The target is Grifin, from placental mammals.

Target sequence: MALQFEAFCAGGLAPGWSLTVQGHADAGEDKFEINFLTDAGDIAFHVKPRFSSATVVGNAFQGGRWGQEEVSSVFPLTLGEPFEVEVSADTEHFHIYAQEQKVLQFPHRHRPLATITRVRVLSDHQLAQVELAKRGLSWGDGGY

Starting binder sequence: MKLILSQEFIGSDEPFNIILDDVDPDYFQVIFNKRVDKKDKYYSIEIYRDENGEYIAELYEVDPDNLDKVLKKLKVKEIEKIR

Predicted starting complex, target first:
């Protein structure tokens, strides 16, 4: 498993931000995970599909320890087929969709969100596409 | 504003698009991995604003064993703004 993509944003995370990743896994031991990191190096949000158990896990690492896992059995990922994972943030939660299906909702454990300045995607396979976007805002507010 | 970084690297036929949509920071850095000639190579894109407020992108190859170490600066092939 290697770093495939990292983004650093000096202004940090805000509600409406989303990450969409097109990835791939061929075998049950293949690994894929997404980590959102603080400027202090804590993991504000860790999300990992476990292909062996067909579950998606969310957690956070802060104060030198992992917190309580949030586990979902919604697992629309198929080995040998490309997949799309979206992680978005609103004011209260991270939201994880895989193959456009809701998988997991994770309450923010780390605030303020602006201190979350990095996102990393680790995988055994190179990614086909990565999109970082600010969503949930109308275009009439002066954006695209 | 939508910023699309379309990249075709020397020695790679597989395009990899990095799309920044309405993420409008003063400074942004992306590090990514691409397989070139059967080897994983790491690249860094730095995105910042010039004195006129326009986005500038600079592309580097970086050391896979130390991602903070720039090996060389590369030519930026394409930056596309979409409104």
């Amino acid at each position: 498993m290697a770093l495939q993509f990292e983004a650093f944003c000096a202004g940090g995370l805000a509600p409406g931000w989303s990450l969409t990743v097109q990835g791939h896994a061929d075998a049950g031991e293949d690994k894929f995970e997404i980590n959102f990191l603080t400027d202090a190096g804590d993991i504000a949000f860790h999300v990992k599909p476990r292909f062996s158990s067909a579950t998606v896990v969310g957690n956070a690492f802060q104060g030198g320890r992992w917190g309580q896992e949030e586990v979902s059995s919604v697992f629309p990922l198929t080995l040998g087929e490309p997949f799309e994972v979206e992680v978005s943030a609103d004011t209260e939660h991270f939201h994880i969709y895989a193959q456009e299906q809701k998988v997991l909702q994770f309450p923010h454990r780390h605030r303020p969100l602006a201190t979350i300045t990095r996102v990393r995607v680790l995988s055994d396979h190179q990614l086909a596409q990565v999109e970082l976007a600010k969503r949930g805002l109308s275009w009439g507010d002066g954006g695209y | 504003m939508k910023l699309i970084l379309s990249q075709e690297f020397i020695g790679s036929d597989e395009p990899f698009n990095i799309i920044l949509d309405d993420v409008d920071p003063d400074y942004f850095q992306v590090i990514f991995n691409k397989r070139v000639d059967k080897k994983d190579k790491y690249y860094s894109i730095e995105i910042y604003r010039d004195e006129n407020g326009e986005y500038i992108a600079e592309l580097y190859e970086v050391d896979p064993d130390n991602l903070d170490k720039v090996l060389k600066k590369l030519k930026v092939k394409e930056i596309e703004k979409i409104r």

Nothing here has been assayed: the structures and all effects on binding are a model's predictions.

The first candidate is V23T+N33K+R35K. In the starting binder, V23 on strand 2 rests against target W17 and A133. On strand 3, N33 hydrogen-bonds to target Q4 and the backbone of L3, and the backbone of R35 bonds to target Q126. Predicted affinity goes up, and this becomes the reference, the best design so far. K33 keeps its backbone pairing with Q4, but T23 and K35 lose their predecessors' contacts. The binder shifts, bringing its M1 onto target W17, L132 and K134, which may account for the gain.

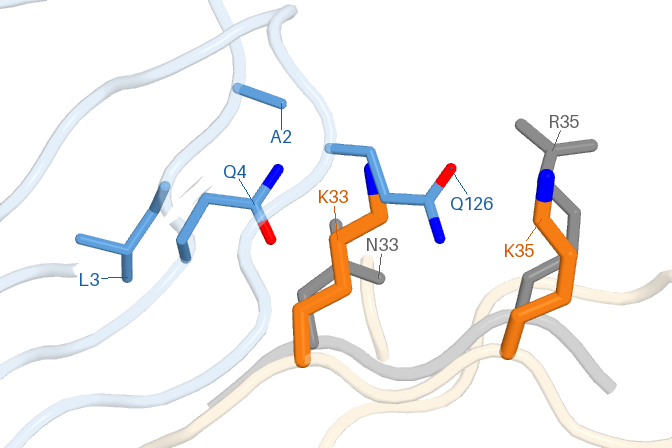
N33K and R35K near target A2, L3, Q4 and Q126, with old side chains gray, new ones orange and target residues blue. The close-ups each come from a single predicted structure, whose polar contacts are dashed; a bond that most other predictions lack is treated as absent in the text.

Next is K33R+K34Q. Binder K33 lies along target Q4, while K34 has no lasting partner. The call is that predicted binding rises, so both mutations are carried forward. The larger R33 also reaches target A2, which may help, while Q34 remains free. The binder shifts again, trading its M1 contacts for E14 against target Q126 and F16 against L127 and Q129.

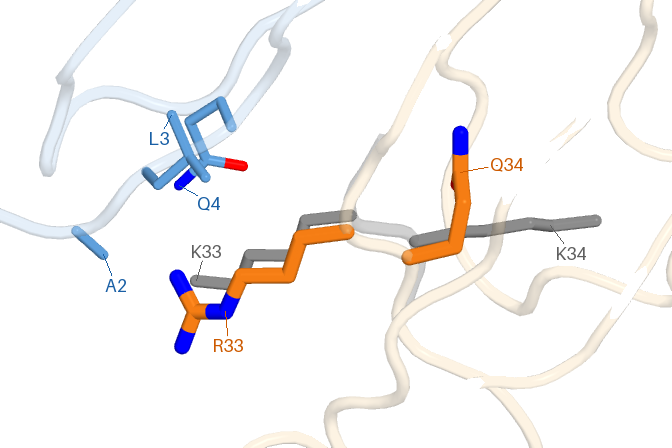
K33R and K34Q beside target A2, L3 and Q4.

In V30F+R33K+E78K, the binder changes at V30, a strand 3 residue against target F5 and A7; at R33, against A2 and Q4; and at E78, in a loop with no stable target contact. Relative to the reference, predicted binding is essentially unchanged, and the candidate is set aside. F30 extends to target L132 while K33 gives up A2, so the effects may cancel or simply be small.

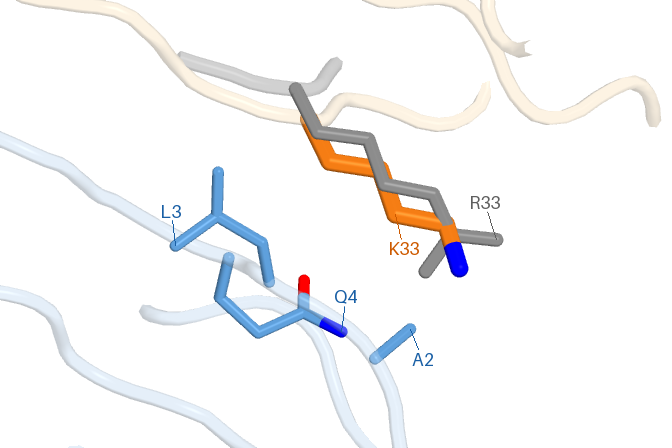
R33K beside target A2, L3 and Q4.

D21N+Y27L+R33M alters both contacting strands. Binder D21 forms a salt bridge with target R135 but also sits near the like-charged E131. Y27 leans on target F8, and R33 on A2 and Q4. Target binding is predicted to be preserved, and the reference stays. N21 exchanges the salt bridge for a hydrogen bond to E131, plausibly an even trade. L27 and M33 lose F8 and A2, but all three positions keep their backbone hydrogen bonds.

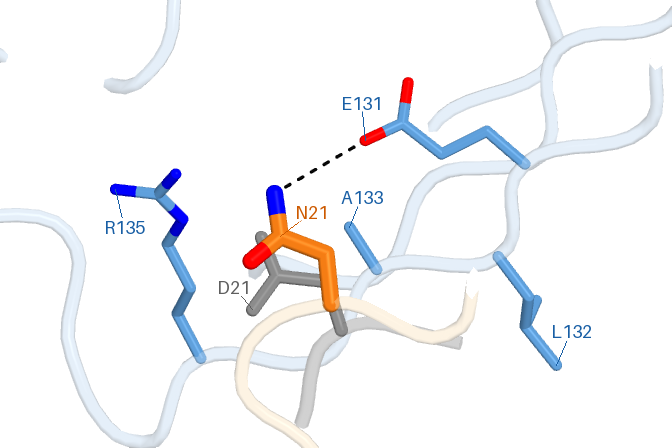
D21N with target E131, L132, A133 and R135.

I18W+D22W places two tryptophans on strand 2, where binder I18 touches target F5 and D22 touches K134. The pair is predicted to leave the binder about as good as the reference, and is not kept. W18 adds target V130, and W22 spreads over C9, W17, L132, A133 and K134. There is evidently room for large rings, but covering more surface need not bring a gain.

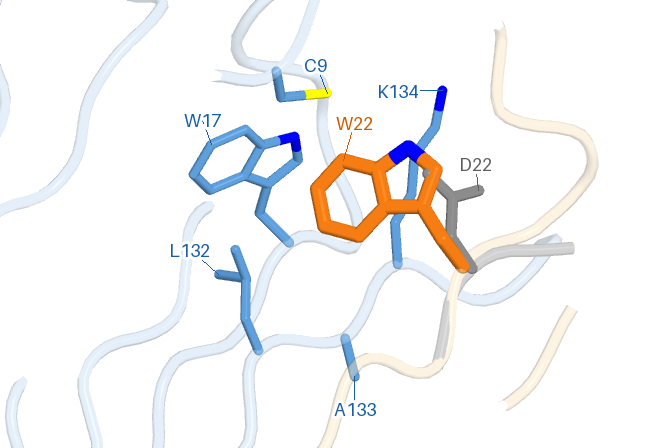
D22W with target C9, W17, L132, A133 and K134.

The next candidate is P15A+D21N+I31N. Binder P15, in a loop, grazes target Q126 to A128. D21 pairs with the backbone of target L132 and K134 besides bridging to R135, and I31 pairs with the backbone of E6. Predicted affinity falls sharply, and the candidate is dropped. N31 gains a hydrogen bond to E6, but the binder shifts and N21 loses its backbone pairing. Since D21N was tolerated earlier, suspicion falls on losing the rigid proline or the strand-favoring isoleucine.

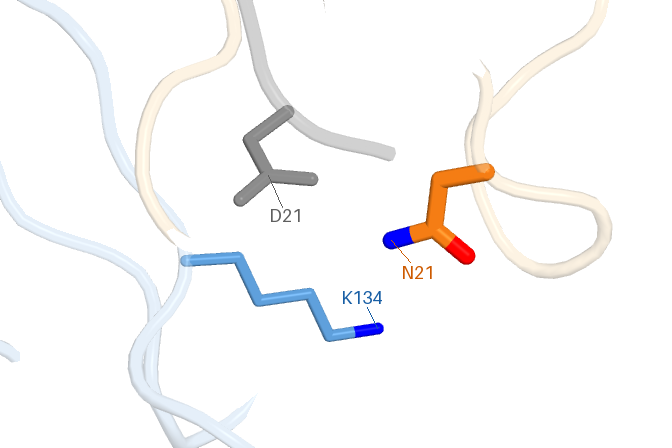
D21N near target K134, with the old binder laid onto the new pose.

I18E+F28Y+Q29N changes binder I18, against target F5; F28, on strand 3 against C9 and L132; and Q29, paired with the backbone of F8. Here the call is a steep drop in predicted binding, and the reference stands. No reliable bound arrangement emerges, so there are no new contacts to read. A charge beside the nonpolar F5 could be costly, as could asparagine, a poor strand former.

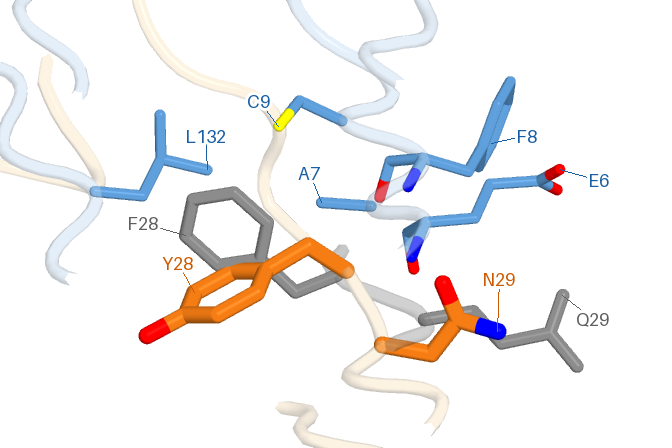
F28Y and Q29N near target E6, A7, F8, C9 and L132, with the variant laid onto the earlier design's pose.

F28Y+Y42W exchanges two aromatic residues. Binder F28 touches target C9 and L132, and Y42, on strand 4, hydrogen-bonds to the backbone of target L3. Predicted binding holds level with the reference, which is retained. Y28 keeps C9 and meets W17 in place of L132, while W42 replaces the hydrogen bond with nonpolar contact to L3. F28Y alone is therefore unlikely to explain the previous collapse.

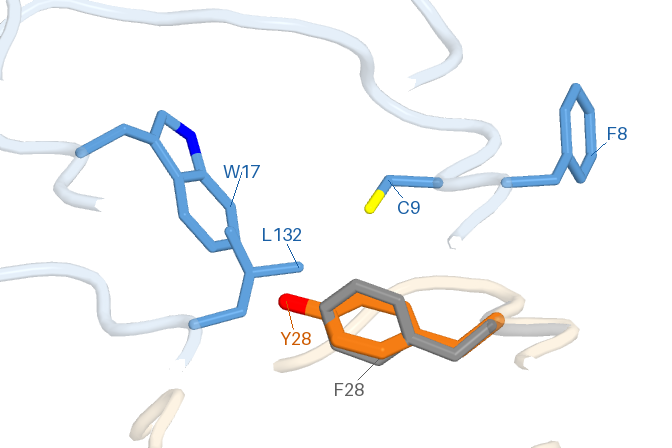
F28Y with target F8, C9, W17 and L132.

F28I+V30F+I45V redistributes nonpolar bulk. Binder F28 lies against target C9 and L132, V30 against F5 and A7, and I45 on strand 4 has no stable target contact. Target binding is predicted to be enhanced, and this mutant becomes the reference. I28 keeps only C9, and F30 covers F5 and A7. Elsewhere, hydrogen bonds form from binder N17 to target Q129, Q34 to the L127 backbone, and the K35 backbone to Q126. V30F brought no gain in its earlier combination, so the smaller residues may let the strands settle better around it.

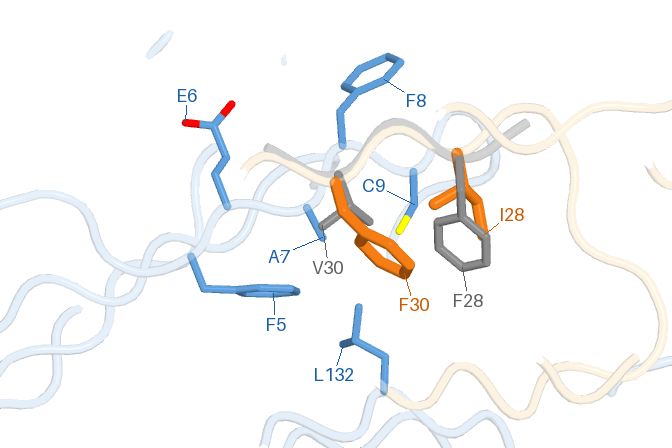
V30F and F28I with target F5, E6, A7, F8, C9 and L132.

In Y27W+L67V, binder Y27 rests on target F8 and pairs with the backbone of A10, while the loop residue L67 brushes L3. The mutations are predicted to make a poorer binder and are discarded. W27 still touches F8 but loses the A10 bond, and V67 loses L3. The bonds from binder Q34 and K35 to target L127 and Q126 also disappear, suggesting that strand 3 is less well seated at both ends.

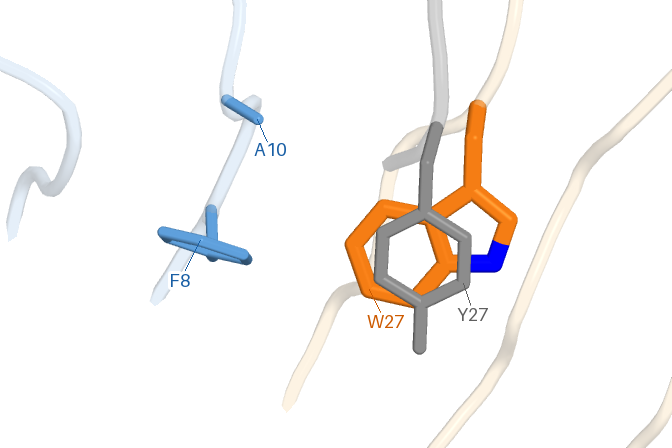
Y27W with target F8 and A10.

N17L+L20Y+R33Y follows. Binder N17, on strand 2, pairs with the backbone of target A128 and V130 and hydrogen-bonds to Q129. L20 grazes target L132, and R33 pairs with Q4. Predicted affinity is far lower, so the reference stays. The binder docks differently: Y20 takes the backbone bonds to L132 and K134 formerly made by D21, Y33 pairs with E6 instead of Q4, and L17 meets F5. Both strands have slipped out of register, apparently into a poorer alignment.

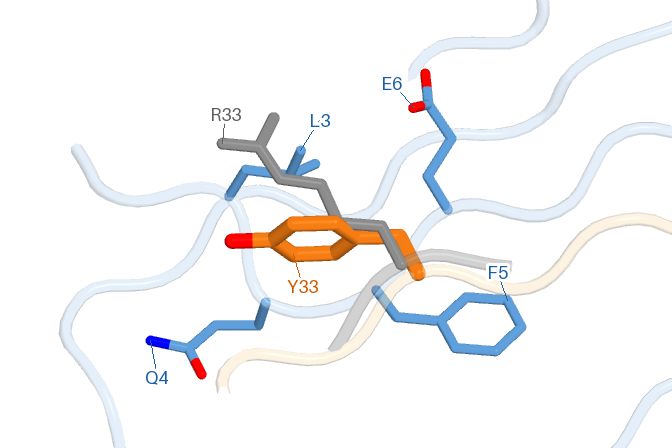
R33Y with target L3, Q4, F5 and E6, with the old binder laid onto the new pose.

In T23I+Q29R+F30M, binder T23 has no lasting contact, Q29 pairs with the backbone of target F8, and F30 covers F5 and A7. The call is stronger predicted binding, and all three mutations enter the reference. I23 settles against target W17, A133 and K134, while R29 and M30 keep their predecessors' partners. Restoring a nonpolar side chain beside W17 is the most visible explanation, though it is not tested alone.

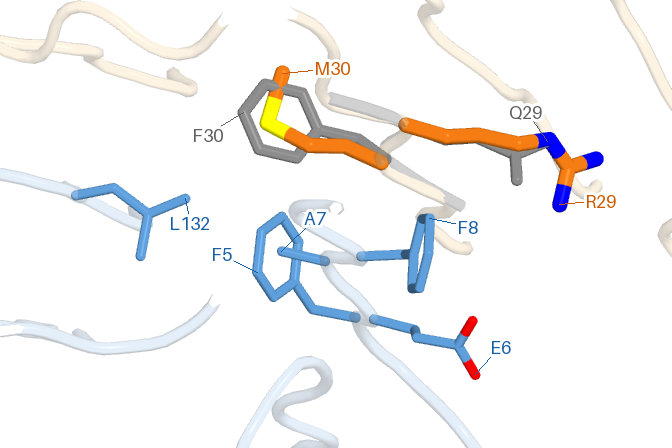
F30M and Q29R with target F5, E6, A7, F8 and L132.

I31N+Q34N+L67D alters binder I31, which now lies against target E6 as well as pairing with it; Q34, which hydrogen-bonds to Q126 and the L127 backbone; and L67, which brushes L3. Relative to the reference, predicted binding deteriorates, and nothing is kept. N31 adds a hydrogen bond to E6, but the shorter N34 loses both of its bonds, and D67 brings a negative charge near E6. Lost reach and charge repulsion are both plausible costs.

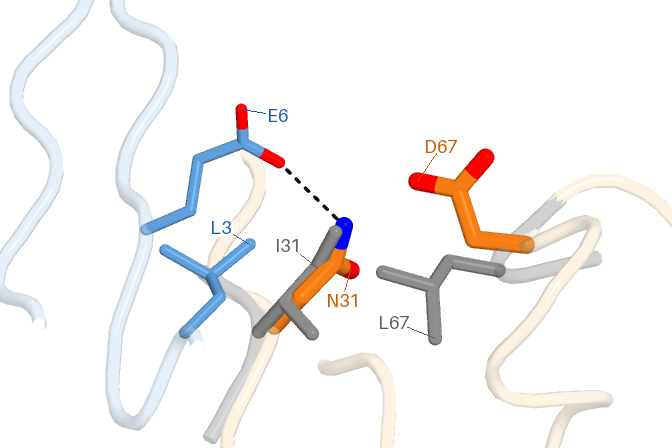
I31N and L67D with target L3 and E6.

D22P+R29A+Y42D changes binder D22, which grazes target K134; R29, paired with F8; and Y42, bonded to the L3 backbone. Target binding is predicted to be greatly diminished, and the mutant is dropped. A29 keeps its pairing, P22 only skims L132 and K134, and D42 loses the target. Proline has no backbone NH and may distort strand 2, while aspartate offers neither the reach nor the ring that tyrosine and tryptophan bring to position 42.

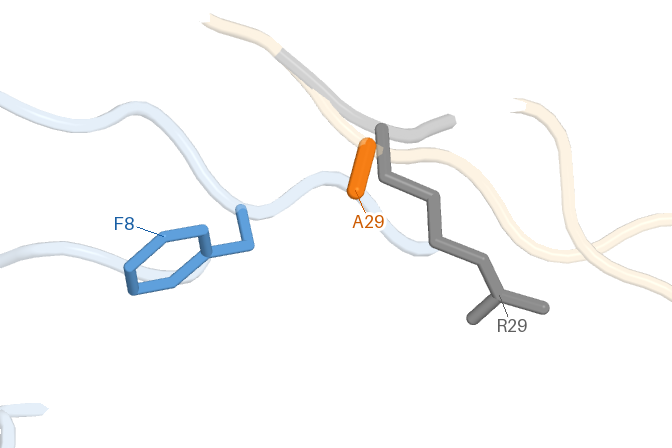
R29A beside target F8.

M30F+Q34A+K35R lies wholly on strand 3. Binder M30 covers target F5 and A7, Q34 bonds to Q126 and L127, and the K35 backbone bonds to Q126. The combination is predicted to give a weaker binder than the reference, which stays. F30 keeps the same partners, but neither A34 nor R35 holds the target. Alanine has no side-chain group for hydrogen bonding, so release of Q126 and L127 is the likely cost.

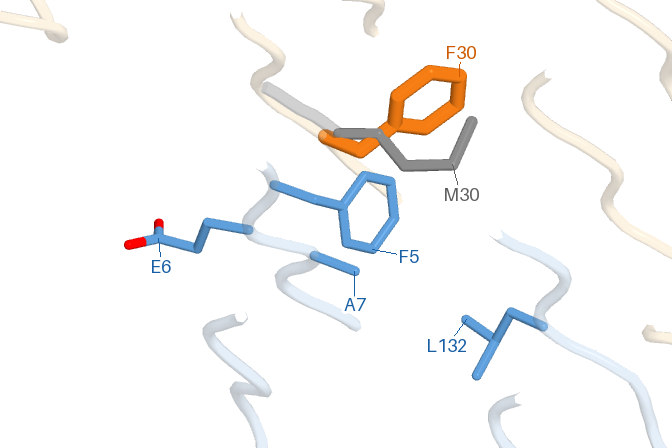
M30F with target F5, E6, A7 and L132.

In F16Y+L20M+K35R, binder F16 and L20 on strand 2 touch target A128 and L132 respectively, and K35 bonds through its backbone to Q126. Predicted affinity goes down, and the candidate is set aside. Y16 adds target L127, M20 loosens on L132, and R35 keeps the backbone bond. These small changes do not clearly explain the loss.

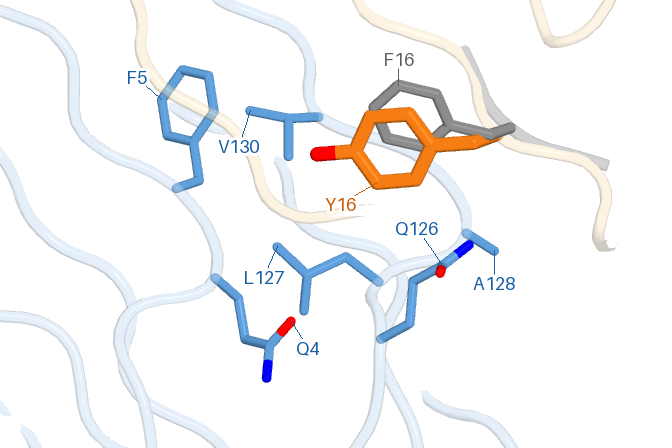
F16Y with target Q4, F5, Q126, L127, A128 and V130.

R29Y+Q34F+L67V replaces binder R29, paired with target F8; Q34, bonded to Q126 and L127; and L67, at the fringe of L3. The call is much weaker predicted binding, so the reference is retained. Y29 preserves the pairing, but F34 and V67 make no stable contact. Links from binder D21 to target R135, K35 to Q126 and Y42 to L3 also vanish. A ring cannot replace the hydrogen bonds of glutamine, which may explain part of this wider loosening.

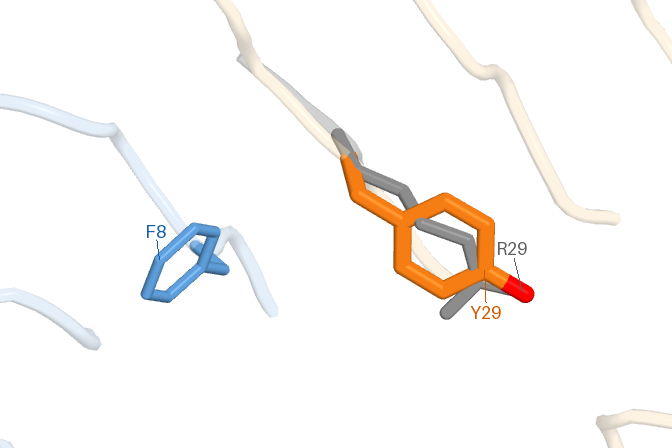
R29Y beside target F8.

I23A+I28F+K35E changes binder I23, against target W17, A133 and K134; I28, which skims F8, C9 and L132; and K35, bonded through its backbone to Q126. Relative to the reference, predicted binding deteriorates greatly, and the mutations are discarded. F28 reaches C9, W17 and L132, but A23 and E35 lose their contacts, and binder Q34 releases Q126. The ring apparently cannot make up for losses at two separate sites.

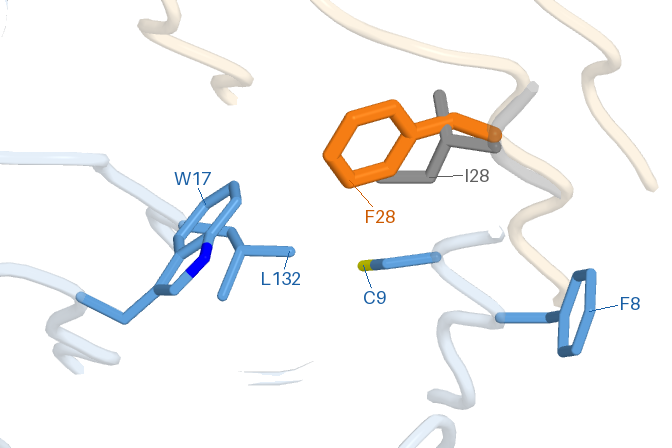
I28F with target F8, C9, W17 and L132.

The best design overall is the reference established by T23I+Q29R+F30M. It differs from the start by V23I+F28I+Q29R+V30M+N33R+K34Q+R35K+I45V and is predicted to bind far better, with a confidently modelled interface.

Final binder sequence: MKLILSQEFIGSDEPFNIILDDIDPDYIRMIFRQKVDKKDKYYSVEIYRDENGEYIAELYEVDPDNLDKVLKKLKVKEIEKIR

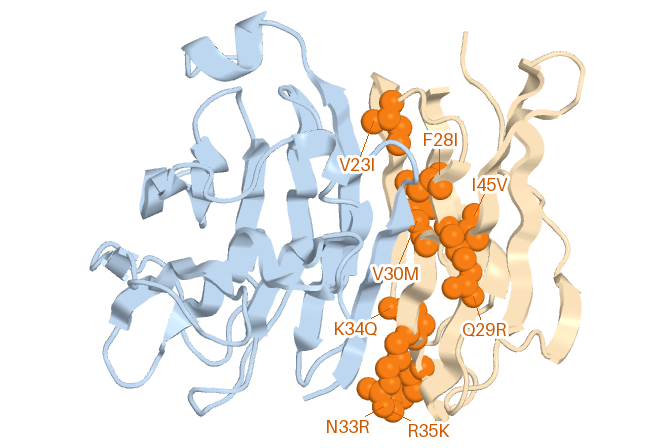
The final complex, with the target pale blue, the binder pale orange and side chains that differ from the start as orange spheres.

The predictions favor a binder that pairs its backbone with two target strands in a fixed register. Binder positions 17, 19 and 21 run along target A128 to K134, and positions 29, 31 and 33 along F8, E6 and Q4. Nonpolar side chains fill in around them: isoleucine at 23 against target W17 and A133, methionine or phenylalanine at 30 over F5 and A7, and a hydrophobic residue at 18 beside F5. Isoleucine suffices at 28. At the margins, the favored choices are glutamine at 34 for target Q126 and L127, arginine at 33 beside A2 and Q4, and an aromatic residue at 42 beside L3. Position 21 can take aspartate facing target R135 or asparagine facing E131.

Because mutations came in groups, the warnings are tentative. The predictions disfavor combinations that slip the register, put proline within strand 2 or asparagine at 31, bring acidic groups near target F5 or E6, or replace the glutamine at 34. Extra aromatic bulk adds contacts without reliably improving predicted binding.